User: The target is GTP pyrophosphokinase ywaC from Eubacteriales.

Target sequence: MLELLKKFPDDQRSGFHAVQYICSRIKLPESMMEKLKRKALPETLESALCEVHDAVGVRVICSFADDVFRVEKWLKSQENYELVKEKDYISYPKPNGYRGIHLILRGMTGKTAGTYVEIQLRTIAMDFWASLEHQLKYKKEIGHAAMMSGELKQCADDIASVDLSMQTIRDIIEAEE

Starting minibinder: GAEELVEEFVARWKEVFLKAVEKLPESEREAARERVEAVEEAFLSIFEEAEKRPGYVVHFDEGAEDGGLIIEFPFPQ

Backbone model:
């Protein structure tokens, strides 16, 4: 996956890279095994790689919202990966306000052929919100969950408006170049 | 530091899945071990890419279903 992202045709619009940051996660082996046990599947590496589609996760943090869609289109056009699943939470946000693109890809060639990777594509602002919402979940187990959920959703909607405004500013600058 | 966290996670990961290999039919064990080692190599290559970049972070999250080894890095070098 990293080798594929390194080949992305980044035109550096207005001097910005399309991809700013990578966050990768490798799931705990015990968590993978428990998921297989819960599904009554064989407790093997092959079952884990084939059935636990979030065993390896890569989060790609982009500068602008249209960079997210450009990277998504690039990933989906690659013949060495099969698109297994796609969720567009930018066009259709989750009820809590979460925005991002989720892909599940399956490797078709090489040493890891037949393995799955979960890709999450976000802007910097979408990731900022998701990170804080995640941290506040731990505090929700302490109290105030319902009141905070409404305020968090409003923040997510405001952030989406800011993302659009920042992209519009970049587009105006590029049109004057 | 960061290298020690990666080595500890990979060893823990490998121990779990190599133990599972012992439960397979003997004819499948060698191929399964090679698979474990190929995935181990892929994990280590993520860290090798990350450590080339200033400001990379490695941490371990044990707490949740979404926990695991986290490797973060700026993408442009």
């Amino acid at each position: 996956m990293l080798e594929l992202l390194k080949k992305f045709p980044d035109d550096q619009r207005s001097g910005f890279h399309a991809v700013q940051y990578i966050c990768s996660r490798i799931k705990l082996p015990e968590s993978m095994m428990e998921k297989l046990k819960r599904k009554a599947l064989p407790e093997t590496l092959e079952s884990a790689l084939c059935e636990v589609h979030d065993a390896v996760g890569v989060r790609v943090i982009c500068s602008f919202a249209d960079d997210v869609f450009r990277v998504e289109k690039w990933l989906k056009s690659q013949e060495n990966y099969e698109l297994v699943k796609e969720k567009d939470y930018i066009s259709y946000p989750k009820p809590n306000g979460y925005r991002g693109i989720h892909l599940i890809l399956r490797g078709m060639t090489g040493k890891t052929a037949g393995t799955y990777v979960e890709i999450q594509l976000r802007t910097i602002a979408m990731d900022f919100w998701a990170s804080l919402e995640h941290q506040l979940k731990y505090k929700k187990e302490i109290g105030h969950a319902a009141m905070m959920s409404g305020e968090l959703k409003q923040c997510a909607d405001d952030i989406a408006s800011v993302d659009l405004s920042m992209q519009t500013i970049r587009d105006i600058i590029e049109a004057e170049e | 530091g960061a290298e020690e966290l990666v080595e500890e996670f990979v060893a823990r990961w490998k121990e779990v899945f190599l133990k599972a290999v012992e439960k397979l039919p003997e004819s499948e064990r060698e191929a399964a071990r090679e698979r474990v080692e190929a995935v181990e190599e892929a994990f280590l290559s993520i860290f090798e890419e990350a450590e080339k970049r200033p400001g990379y972070v490695v941490h371990f999250d044990e707490g949740a279903e979404d926990g695991g080894l986290i490797i973060e890095f700026p993408f442009p070098q």

All structures and binding outcomes here are predictions from modelled interfaces, not measurements.

Is F43D+F60W+E65D predicted to bind less well than the starting design?

Advisor: Yes, weaker binding is predicted. In binder helix 2, D43 loses the packing of F43 against target I26, while loop residue 65 loses its backbone hydrogen bond to target K27. W60, in strand 1, still meets target L28. Replacing a hydrophobic contact with a charge may be costly, but no change is isolated.

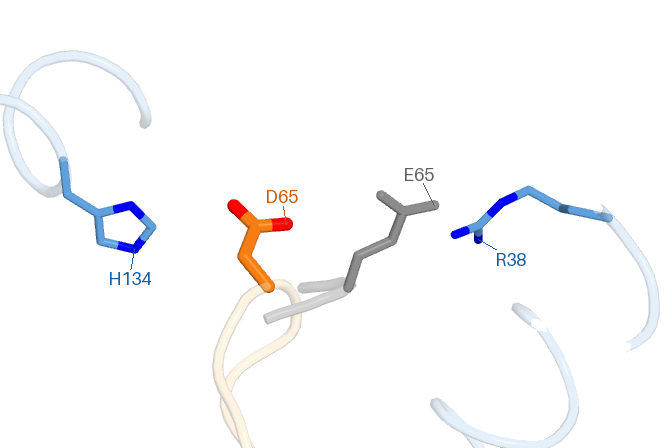
E65D with target R38 and H134, showing the old side chain in gray, the new in orange and target residues in blue. Throughout, dashed lines are the polar contacts of just the one model drawn; the discussion ignores those that don't recur across predictions.

User: What happens to binding with F60L+E72F?

Advisor: It is predicted to rise, making this the working design. L60 only grazes target L28. In binder strand 2, F72 lies against target Y21 and C23 as E72 did. A ring plausibly suits these largely nonpolar neighbours better than a carboxylate, though either change could contribute.

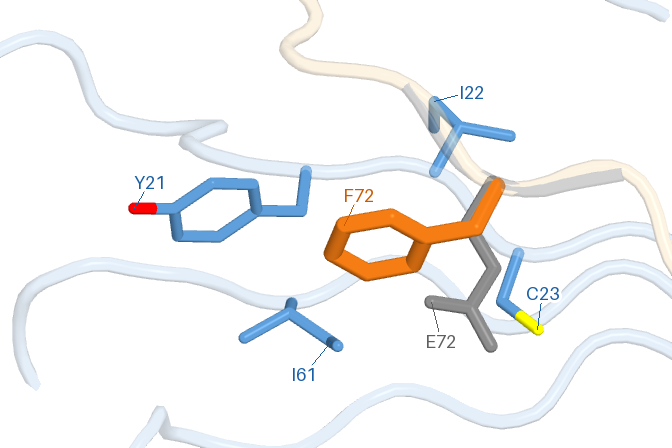
E72F with target Y21, I22, C23 and I61.

User: Does V36L impair binding?

Advisor: No, predicted binding is about the same, and V36 stays. Either side chain reaches from helix 2 to target L45, so the extra carbon seems to add little.

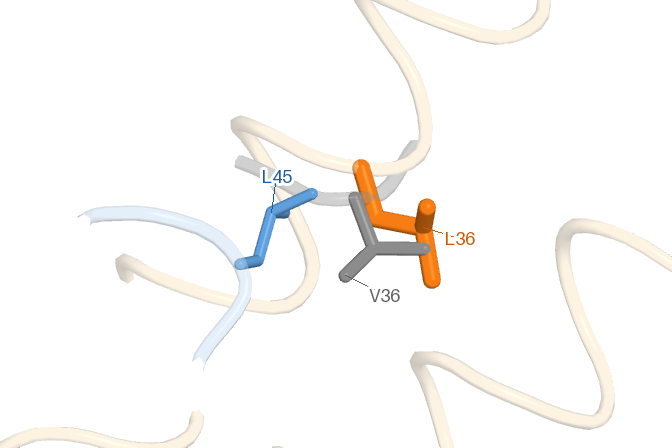
V36L with target L45.

User: Where does I71L stand relative to the working design?

Advisor: Far behind in predicted binding. This strand 2 position keeps its backbone pairing with target S24, but binder E49, F72 and P74 lose packing against target L2, C23 and Y21, respectively. Isoleucine's beta-branching favors strands and may hold this segment in place.

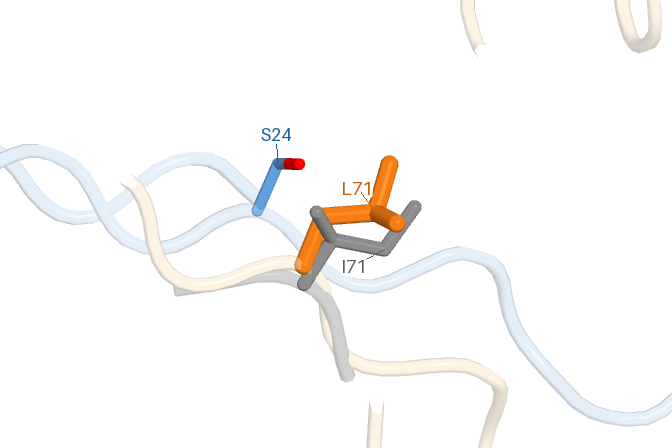
I71L with target S24.

User: What would you expect G63D to do?

Advisor: It is predicted to strengthen binding, and it joins the working design. Both residues at this binder loop position merely brush target L28, so the contacts do not explain the gain.

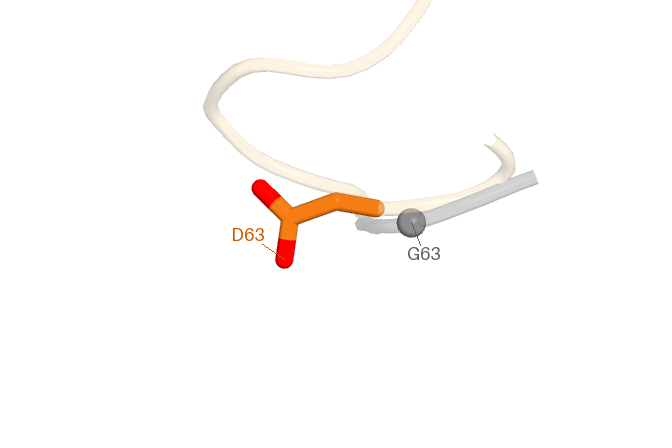
G63D, with no target residue near enough to draw.

User: Is V36I predicted to be an improvement?

Advisor: No, roughly equal, so it is not kept. Isoleucine preserves valine's hydrophobic contact with target L45, and binder E49 loses packing against target K6 at no evident cost.

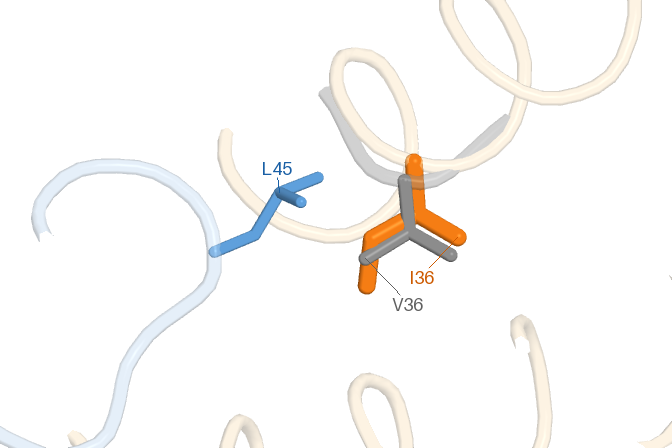
V36I with target L45.

User: Is F9E+F72R expected to bind less well than the working design?

Advisor: Yes, weaker binding is predicted. In helix 1, F9 covers target I26, L28 and P29, whereas E9 hardly reaches L28. R72 forms a salt bridge with target D127 but leaves target Y21. The new charge pair apparently cannot make up for the lost aromatic packing.

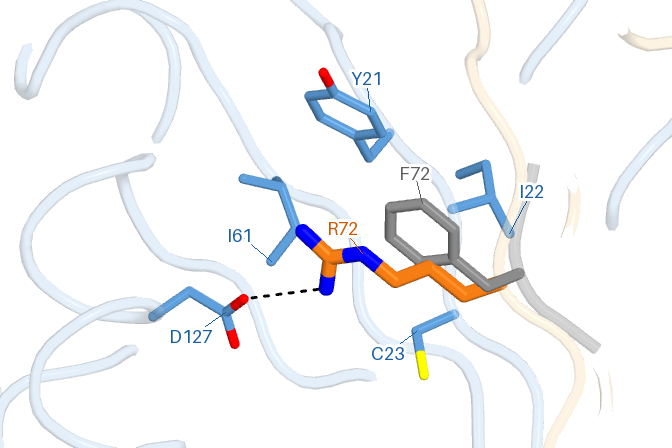
F72R with target Y21, C23 and D127.

User: What happens with A20E+V36I+V39I?

Advisor: Predicted binding stays put, as does the working design. E20 in helix 1 rests against target M33, which alanine only skims. In helix 2, I36 remains on target L45, while position 39 moves from L45 to target L49. The added bulk brings no apparent net benefit.

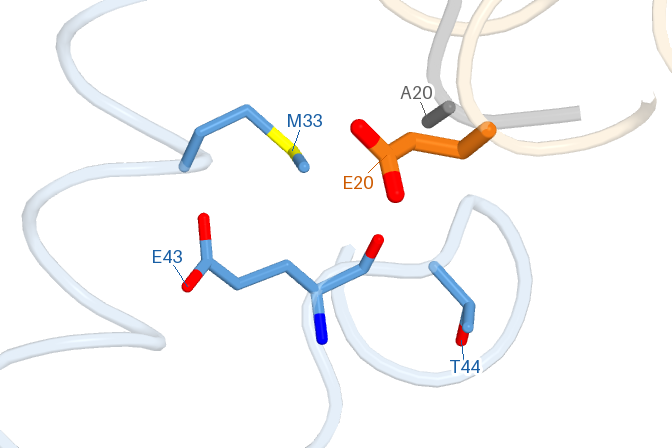
A20E with target M33, E43 and T44.

User: Does F9L+P74S impair binding?

Advisor: Yes, predicted binding is severely impaired. Beforehand, binder F9 contacts target I26, L28 and P29, and P74 in strand 2 contacts target Y21. The variant cannot be placed reliably, so its contacts are unknown. Losing the aromatic surface, proline's rigidity or both could be responsible.

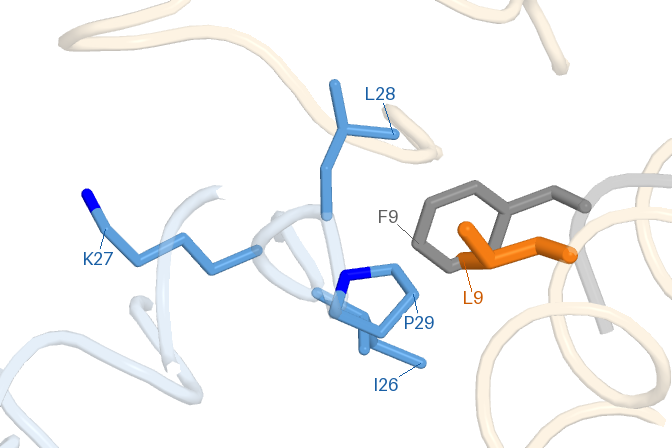
F9L with target I26, K27, L28 and P29.

User: Where does F17M+I71A stand?

Advisor: Far behind the working design in modelled binding. F17 in helix 1 spans target P29, M32, M33, T44, L45 and A48; methionine retains only M33 and L45. A71 still pairs with target S24, but binder E49 leaves target L2, as with I71L. That echo suggests a role for position 71 without separating the changes.

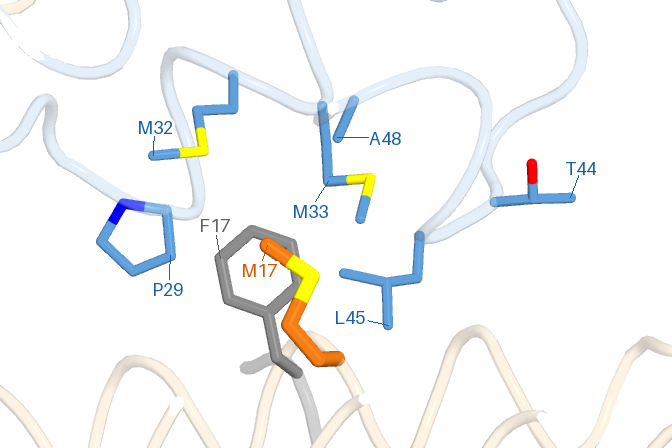
F17M with target P29, M32, M33 and L45.

User: What would you expect from F17Q alone?

Advisor: Weaker predicted binding. Polar glutamine only grazes target M32, and binder W13 and V16 lose target L45 and M33, respectively. In this setting, it seems a poor substitute for the ring on a mostly hydrophobic patch.

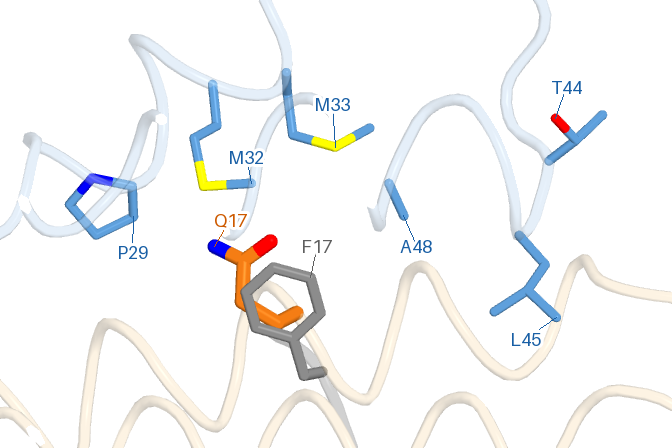
F17Q with target P29, M32, M33 and L45.

User: Is L69A+F72Y predicted to improve on the working design?

Advisor: No, it is a large step backward. A69 in strand 2 keeps its backbone bond to target I26, while Y72 holds target C23 but loses Y21. Binder E49 and P76 also lose packing. Alanine may support the strand poorly, or the added hydroxyl may fit badly.

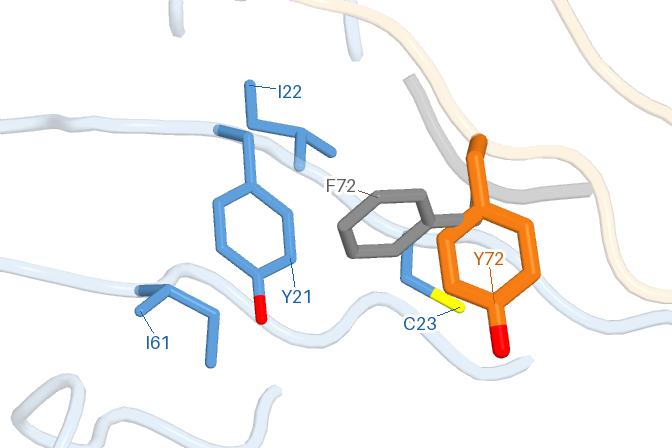
F72Y with target Y21, I22, C23 and I61.

User: Is R12Q+D61L+F72I expected to bind less well?

Advisor: Yes, weaker binding is predicted. In helix 1, Q12 turns a salt bridge with target E30 into a hydrogen bond. Position 61 in strand 1 stays at the fringe of target L28, and I72 retains target Y21 and C23. The lost charge pair or smaller side chain at 72 could matter.

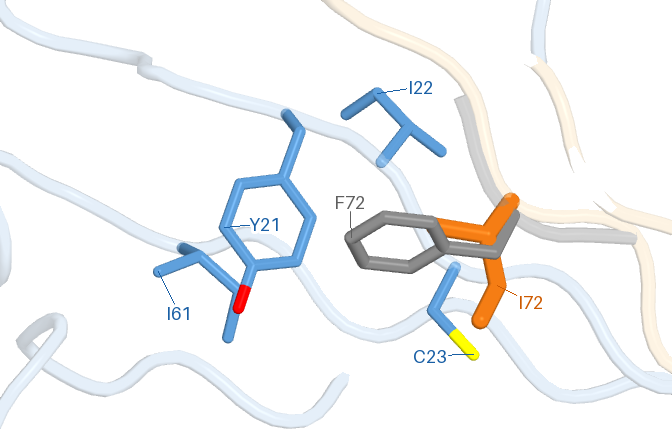
F72I with target Y21, I22, C23 and I61.

User: What happens to binding with A42L?

Advisor: It is predicted to stay level, so A42 remains. This helix 2 alanine has no lasting target contact, and leucine scarcely reaches target K111, suggesting a peripheral position.

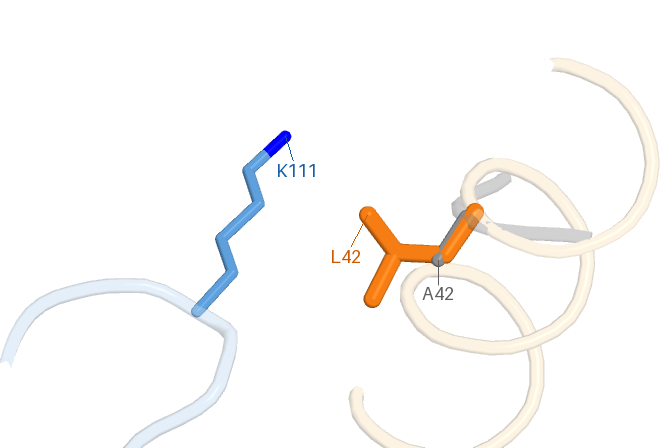
A42L with target K111.

User: Does R35Q+F43L+F72E impair binding?

Advisor: Yes, modelled binding is impaired. In helix 2, Q35 trades a salt bridge with target E46 for packing against L45, and L43 keeps target I26 but loses V56. E72 gives up target Y21. Reduced aromatic coverage is a plausible cause, though the changes are not separated.

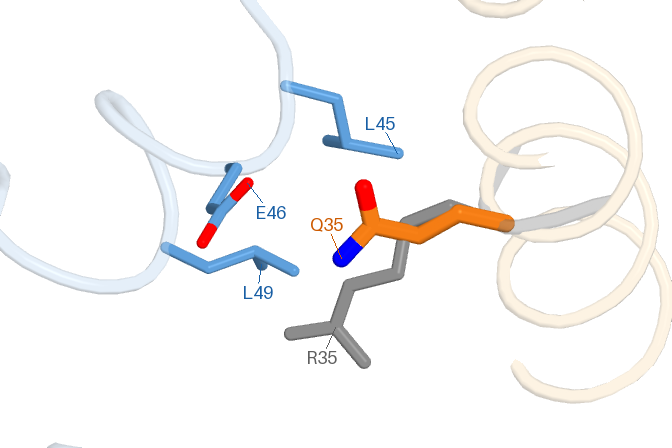
R35Q with target L45, E46 and L49, the old binder laid onto the new pose.

User: Where does F17Q+R35Q+I70V stand?

Advisor: Ahead in predicted binding, so all three enter the working design. Q17 replaces hydrophobic packing with hydrogen bonds to the backbone of target E30 and M32. Q35 leaves target E46 to lie against L49 and hydrogen-bond with H53. V70, in strand 2, keeps the contact with target R25.

Binder W13 also moves from target L45 to I26 and V52, and binder R12 loses its salt bridge. The helices appear to settle differently, which could explain why glutamine finds partners here that it lacks with F17Q alone. The gain belongs to the combination.

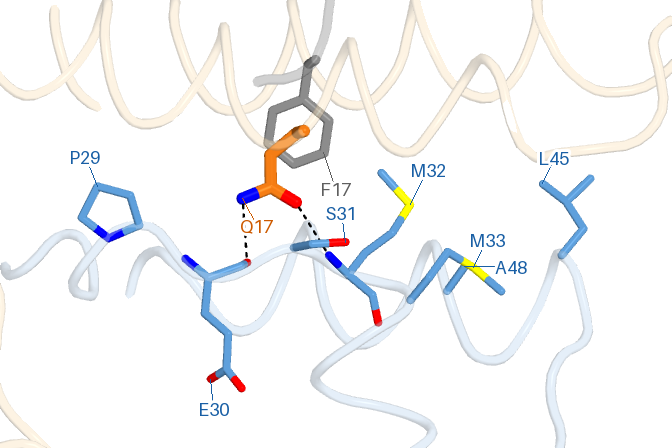
F17Q with target E30, S31, M32 and M33.

User: What would you expect F72S to do?

Advisor: Probably weaken predicted binding, so F72 stays. The ring rests on target Y21 and C23, whereas serine only skims I22 and C23, and binder P76 loses target Q20. This isolated change supports the value of a large nonpolar side chain here.

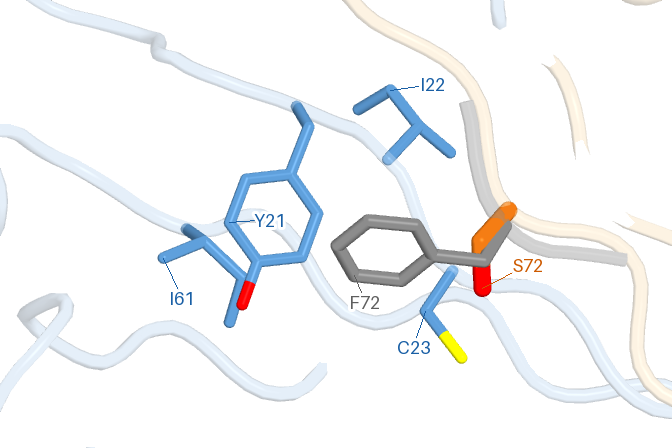
F72S with target Y21, I22, C23 and I61.

User: Which design is best overall?

Advisor: The one carrying F17Q+R35Q+F60L+G63D+I70V+E72F. It is predicted to bind far better than the start, with a confidently modelled interface.

Final sequence: GAEELVEEFVARWKEVQLKAVEKLPESEREAAREQVEAVEEAFLSIFEEAEKRPGYVVHLDEDAEDGGLVIFFPFPQ

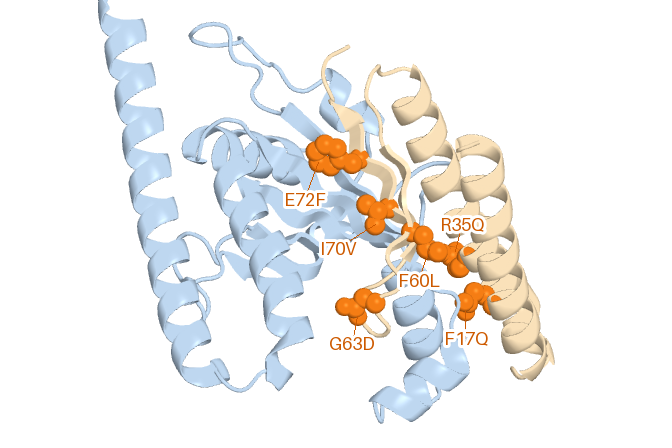
The final complex, with the target pale blue, the binder pale orange and side chains that differ from the start as orange spheres.

User: What does this target want from a binder?

Advisor: The predictions favor an extended segment whose backbone, at binder G67, L69, I71, F73 and F75, pairs with target L28, I26, S24, I22 and Q20. Side chains matter even when that pairing survives: isoleucine is preferred at 71, and phenylalanine at 72 against target Y21 and C23.

From the helices, they favor aromatic F9, W13 and F43 around target I26, P29 and V56. Binder Q17 and Q35 supply hydrogen bonds, but are favored only when introduced together, alongside V70. Aspartate is preferred to glycine at binder 63, for no clear reason.

The predictions argue against I71L, F72S and F17Q on its own. Designs with acidic residues at binder 9 or 43, or with F9L, L69A or P74S, also fare poorly, although that evidence comes from combined changes. Extra hydrophobic bulk at binder 36, 39 or 42 offers no evident predicted gain.